A single phenylalanine stands out on this target's surface: it sits in a loop between two cysteines, its ring open to a partner. The target is D,D-heptose 1,7-bisphosphate phosphatase from an unclassified member of the Elusimicrobiota, an enzyme that removes a phosphate from a heptose sugar. The binder is a 65-residue minibinder. Every structure and every change in binding described here was computed by a model; none was measured in a laboratory.

Target sequence: MFRKNREDFRNIAIFLDRDGTIIEDKNYLSDPDQITLIPNTITALQLLKNNGFKLILTTNQSGISRGYFSRNKLKEIHDKLVTILGLNRIKLDGIYFCPHHPDKKCFCRKPSPGMALGAKKKFHLNLKKSYAIGDRMIDVEFARNFGGKGILVLTGHGKEEEAKNKSDYVAKDLLDAAQWITKSRFLRNRK

Starting binder sequence: MTEEEQRKLFKKAFDKYVKNNDPRDLLPYSEDINVEEMSEEEIFEYMFSLYKDFPDDPKFKEFLK

The predicted pose of the binder on its target:
Amino acid sequence: MFRKNREDFRNIAIFLDRDGTIIEDKNYLSDPDQITLIPNTITALQLLKNNGFKLILTTNQSGISRGYFSRNKLKEIHDKLVTILGLNRIKLDGIYFCPHHPDKKCFCRKPSPGMALGAKKKFHLNLKKSYAIGDRMIDVEFARNFGGKGILVLTGHGKEEEAKNKSDYVAKDLLDAAQWITKSRFLRNRK
Amino acid sequence: MTEEEQRKLFKKAFDKYVKNNDPRDLLPYSEDINVEEMSEEEIFEYMFSLYKDFPDDPKFKEFLK
């Protein structure tokens, strides 16, 4: 049989950074009209969705603690993002954010695994088989801290981060990351 | 370590944290987590459930000091 049962991946999450990974980084984006999808994002997310992965947004949003925008404004931004993705038949399974200043002692700001641990509890995830994708080394460290695999994308700030990279894979963009994930899972499951 | 031993250890650290800090600052935000409506006990139980799953995580190790 050529077809692999995609339901086998339902407890595996792809933790997605927002800025520089899914949407263009606008340096404390504070207006829903600033949302611009990075090229190939829709194709990448469709590939991951079609393989049965949980798609979970995990984003550090210290703009809230810095007073640059409110939690209500961030909700407006995420509601518009959900609408844009929904027009392309993509549903994010979860959206987690950390509003805290980098200097605050919290459990949720990446590279702390807190958002992944919360998602694990809600969605019954196997974090060791799960992935994080982002444009900064904090996203790669986030994956390492929850026991999964980290992928650095070269969109956003990824090229600046590449010299210090410790990721499992360096992807040109989110689509390249998605293709690497699906190929790796296919080869592992061919036993 | 038994769950009761883990709970006692974590409760001690949690109570120490709360003396000078808002426990709501420990949690992320999501559509399913409304920290503004959670009691201190609910926050404790949420954090304790995560600690039980990852007792050796460096953030929890630091928290327990």

The phenylalanine is the target's F107. Beside it lie P113 and L117, which are also greasy, and around them runs a rim of positive charge: R71, K104, K105, K120, K121 and K122. In the starting model, the binder's L26, M47, K59, F60 and F63 all met F107, while its D25, D32, E36 and D53 formed salt bridges with the rim. Each step below was compared with the best design so far, called the reference.

The first step paired two loop mutations, R24K and D57M. R24 had no steady contact with the target, and D57 lay against the target's P113. The double mutant is predicted to bind more tightly than the starting design, and it became the reference. M57 reached F107, P113 and L117, while K24 only grazed H100. A greasy side chain probably suits that patch better than a charged one, though the two mutations were not tested apart.

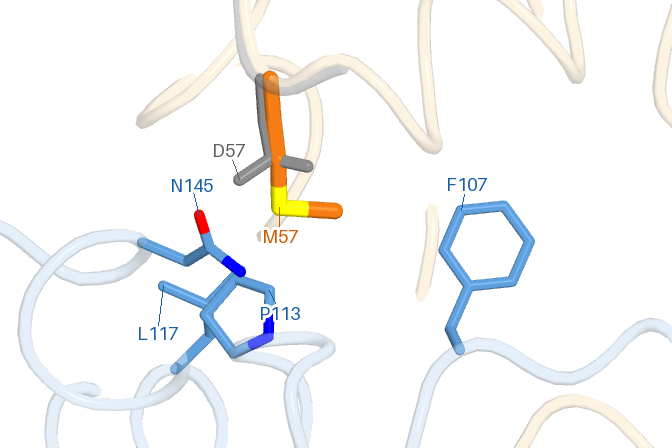
D57M on the binder, with the old side chain in gray, the new one in orange and the target's F107, P113, L117 and N145 in blue. Dashes in these pictures mark polar contacts in a single prediction; the discussion ignores those that don't recur across predictions.

Next came L26M with E36R. L26 rested on the target's F107, and E36 formed a salt bridge with the target's R71. The pair is predicted to weaken binding, so the reference stayed. M26 still touched F107, but R36 now sat near R71, positive beside positive. That repulsion may have contributed, although the pair leaves each share unknown.

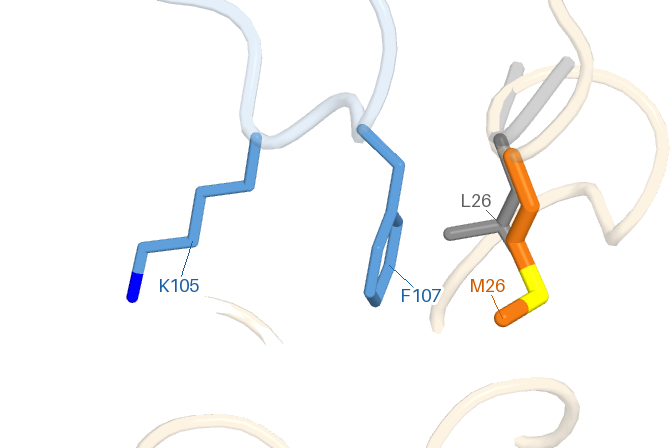
L26M on the binder, beside the target's K105 and F107.

The third step was D25T, in the loop after helix 1. D25 touched the target's H100 and K104, made a salt bridge with K104 and hydrogen-bonded to H100 through its own backbone. The mutant comes out behind in the prediction and was not kept. T25 still touched both residues but lost the salt bridge and the hydrogen bond; an uncharged side chain cannot pair with a lysine.

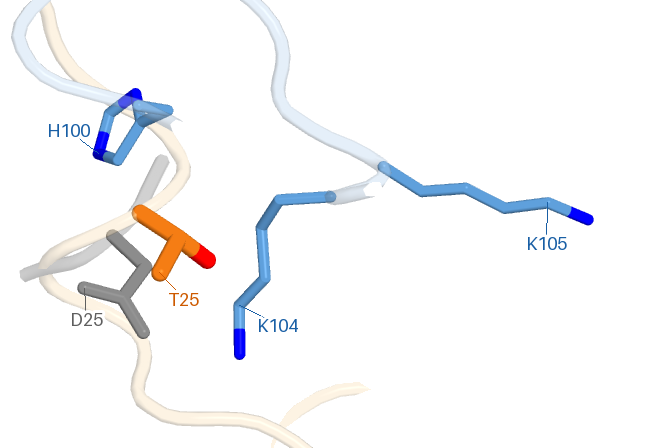
D25T on the binder, near the target's H100, K104 and K105.

K59I followed, on helix 3. K59 lay along the target's F107, and its side chain hydrogen-bonded to the backbone of C106. This mutation is predicted to diminish binding, and the reference was unchanged. I59 touched F107 and P113, but it has no polar group to replace the lost hydrogen bond, which may be why the extra greasy contact did not pay.

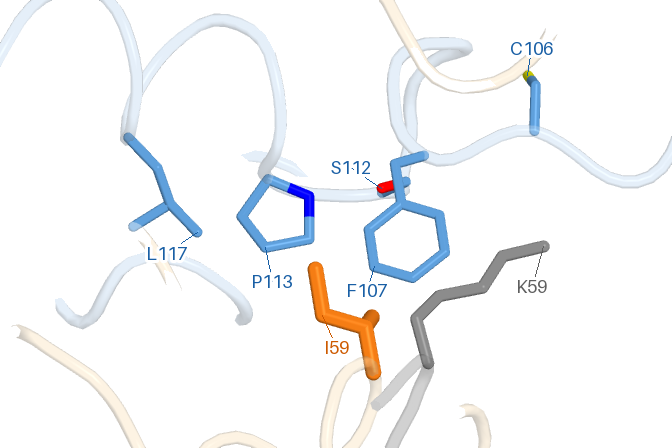
K59I on the binder, with the target's C106, F107, S112, P113 and L117.

S30K changed a small loop residue that sat against the target's Y96. It is predicted to bind far more weakly, a large drop, and was discarded. K30 still touched Y96 but came close to the target's K122. Repulsion between the two positive charges is the likeliest reason, and hydrogen bonds gained by D25 did not make up for it.

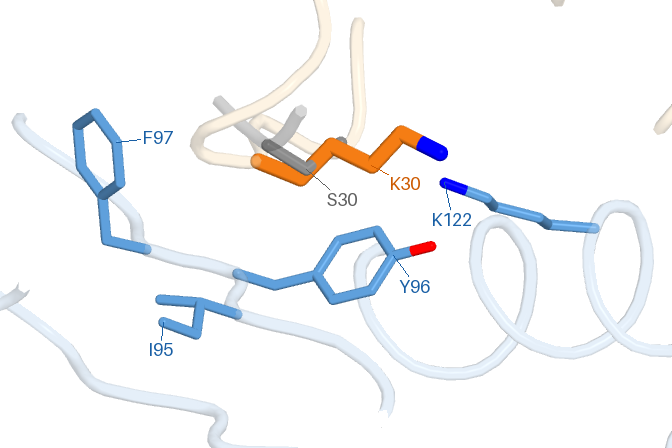
S30K on the binder, near the target's I95, Y96, F97 and K122.

L50V was a small trim on helix 2, where L50 met the target's L117. The mutant is predicted to bind more weakly than the reference, which stayed in place. V50 kept the contact with L117, but it is a shorter side chain and probably filled the space less well.

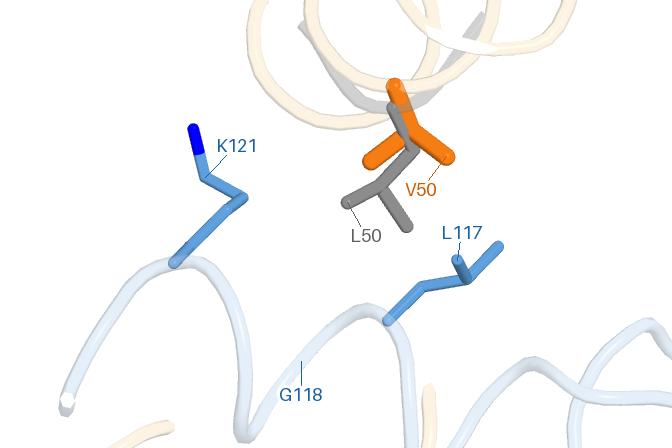
L50V on the binder, with the target's L117, G118 and K121.

F54A removed a whole aromatic ring from the loop after helix 2. F54 had lain against the target's L117 and K120. The mutation is predicted to strengthen binding and became part of the reference. A54 only brushed L117, so direct contact does not explain the gain. The one new interaction was elsewhere, a backbone hydrogen bond between the binder's L26 and F107.

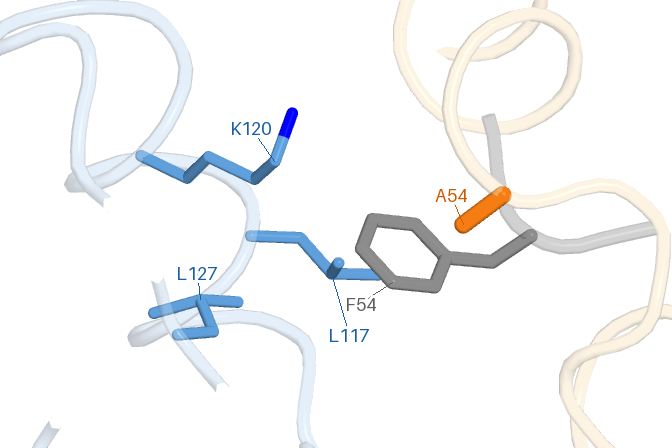
F54A on the binder, with the target's L117, K120 and L127.

L27P came next, in the loop after helix 1, where L27 made only slight contact with the target's H100 and C108. Predicted binding was about the same, and the reference was kept. P27 made the same slight contacts. Nearby, E31 gained a salt bridge with the target's K75, while Y46 lost its contact with K121; such mixed changes fit a neutral result.

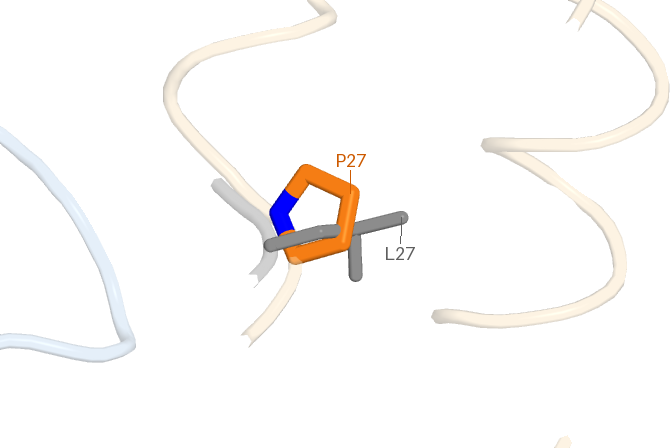
L27P on the binder, a position with no target residue close enough to be drawn.

M47F swapped one greasy side chain for a bulkier aromatic one on helix 2, where M47 touched the target's F107. The mutant comes out behind in the prediction and was dropped. F47 made no steady contact with the target at all. The stiffer ring probably could not settle where the flexible methionine had.

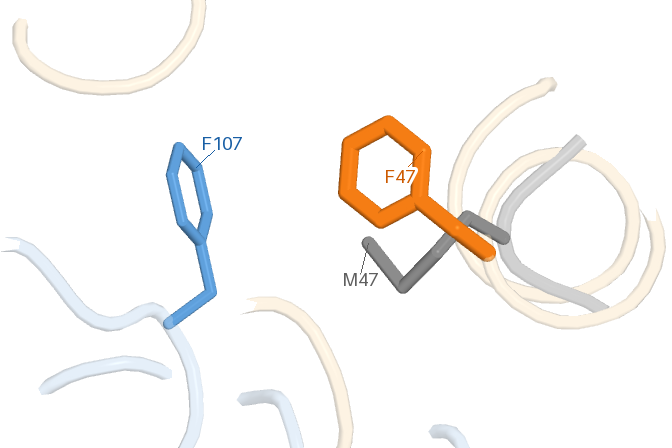
M47F on the binder, near the target's F107.

D25T then returned, now together with I33L. D25 still had its salt bridge with the target's K104, and I33 only grazed Y96. This time the design is predicted to bind more tightly, and both mutations were carried forward. T25 touched H100, K104 and C106 and formed a backbone hydrogen bond with F107; L33 had no steady contact. D25T had failed alone, but F54 was still present then, so neither I33L nor the changed background can be given the credit.

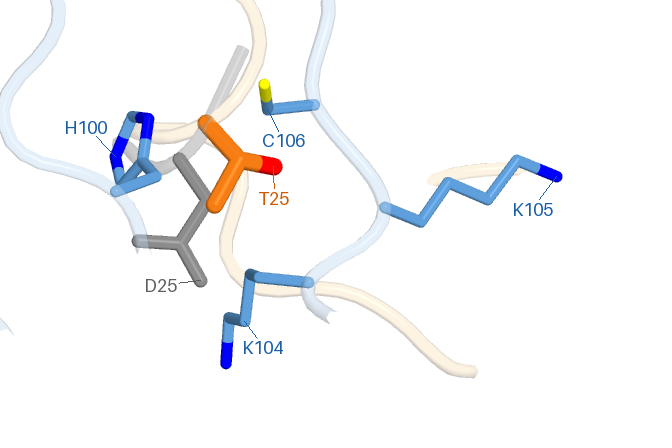
D25T on the binder, with the target's H100, K104, K105 and C106.

L27P was also tried again, on this newer reference, where L27 barely reached the target's C108. Now it is predicted to boost binding, and it joined the reference. P27 touched no more than L27 had, but the neighboring K24 gained a hydrogen bond from its backbone to H100. Proline stiffens a loop, which may have helped here, though the contacts do not settle it.

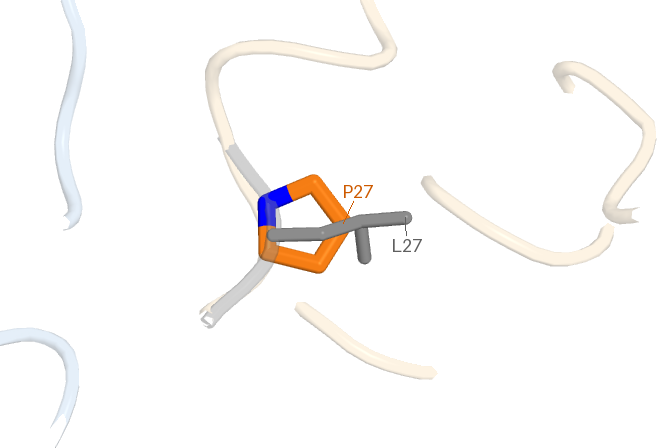
L27P on the binder in the newer background, again with no target residue close enough to be drawn.

Y17L and K59L were made together. Y17, on helix 1, touched the target's K105, and K59 touched F107 and P113. The pair is predicted to diminish binding, so the reference held. L17 moved to F107 and L59 added L117, but the binder's M47 and F60 both lost F107. The new greasy contacts seem to have come at the expense of old ones, and the two mutations cannot be separated.

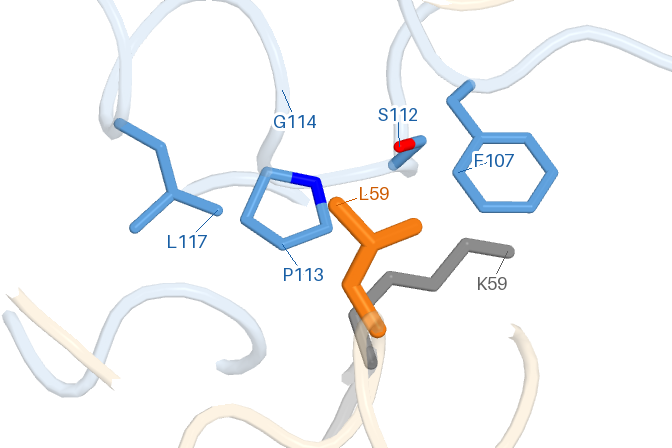
K59L on the binder, near the target's F107, S112, P113, G114 and L117.

T25L was paired with Y29S. T25 touched H100, K104 and C106, while Y29 lay across the target's R71, F97, P99 and H100 and shared a backbone hydrogen bond with F97. The double mutant is predicted to bind more weakly and was set aside. L25 kept its partners, but S29 kept only F97. Losing the broad tyrosine is a plausible cause, though not an isolated one.

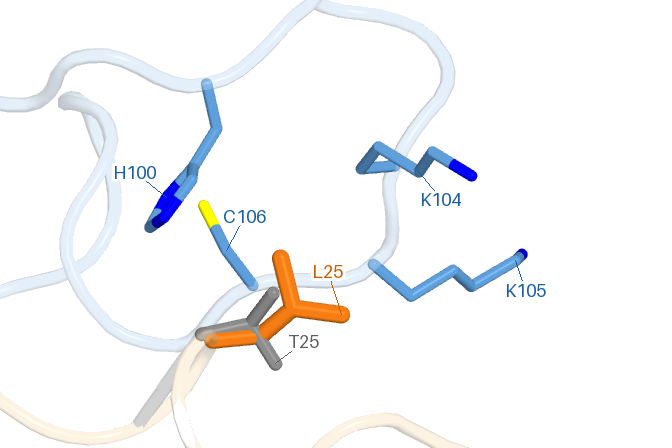
T25L on the binder, with the target's H100, K104, K105 and C106.

F60Y added one hydroxyl to a helix 3 residue that touched the target's F107 and L117. It is predicted to weaken binding, and F60 stayed. Y60 kept L117 but lost F107, perhaps because the polar group sits poorly in such greasy surroundings.

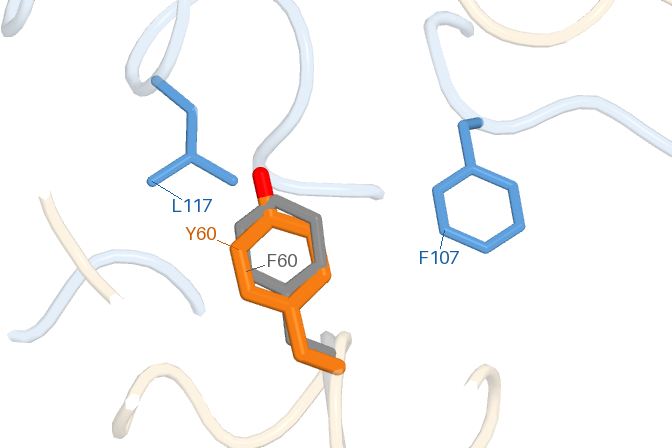
F60Y on the binder, with the target's F107 and L117.

L50A cut back the same helix 2 leucine further. In the reference, L50 touched the target's L117, G118 and K121. The mutant comes out behind in the prediction and was not adopted. A50 barely met K121, as expected of so short a side chain.

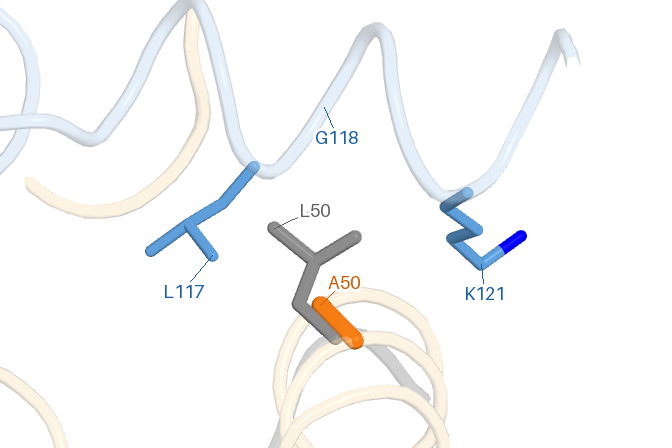
L50A on the binder, with the target's L117, G118 and K121.

The best design was therefore the reference reached with the second L27P, carrying R24K, D25T, L27P, I33L, F54A and D57M. It is predicted to bind far more tightly than the starting design.

Best binder sequence: MTEEEQRKLFKKAFDKYVKNNDPKTLPPYSEDLNVEEMSEEEIFEYMFSLYKDAPDMPKFKEFLK

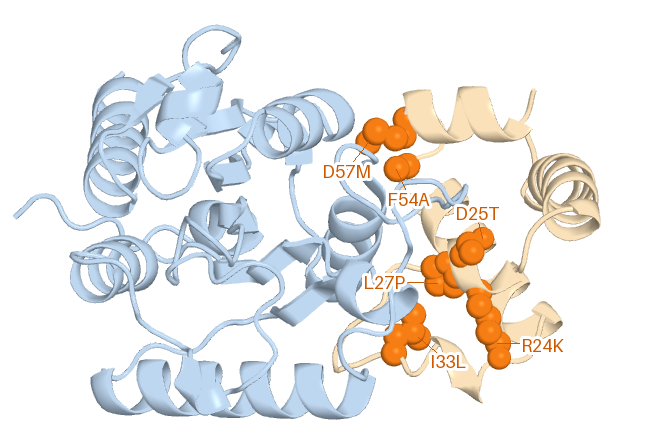
The whole complex of the best design, with the target in pale blue, the binder in pale orange and the side chains that differ from the start shown as orange spheres.

For this target, the predictions favor a greasy center built around F107 and L117. Position 60 wants a plain phenylalanine, position 47 a flexible methionine rather than a ring, and position 50 a full leucine, since both shorter versions lost. L26 and F63 also cover F107, but neither was tested alone. Position 57 seems to suit methionine, with the caution that it arrived alongside R24K.

Greasy is not always better, however. K59 outdid isoleucine alone and leucine in a pair, so a long side chain with a polar end looks preferable there. At position 54, alanine was favored over a large ring.

Around the center, the basic rim calls for acidic or neutral partners. D32 and D53 pair with K122 and K120 in the final model, though neither was varied. The clearest thing to avoid is added positive charge, above all at position 30 near K122, and probably at position 36 near R71. Y29 is worth keeping for its broad contact, on evidence from a paired mutation only. Finally, threonine at 25 and proline at 27 helped only in later backgrounds, so loop mutations here merit a second trial once their surroundings change.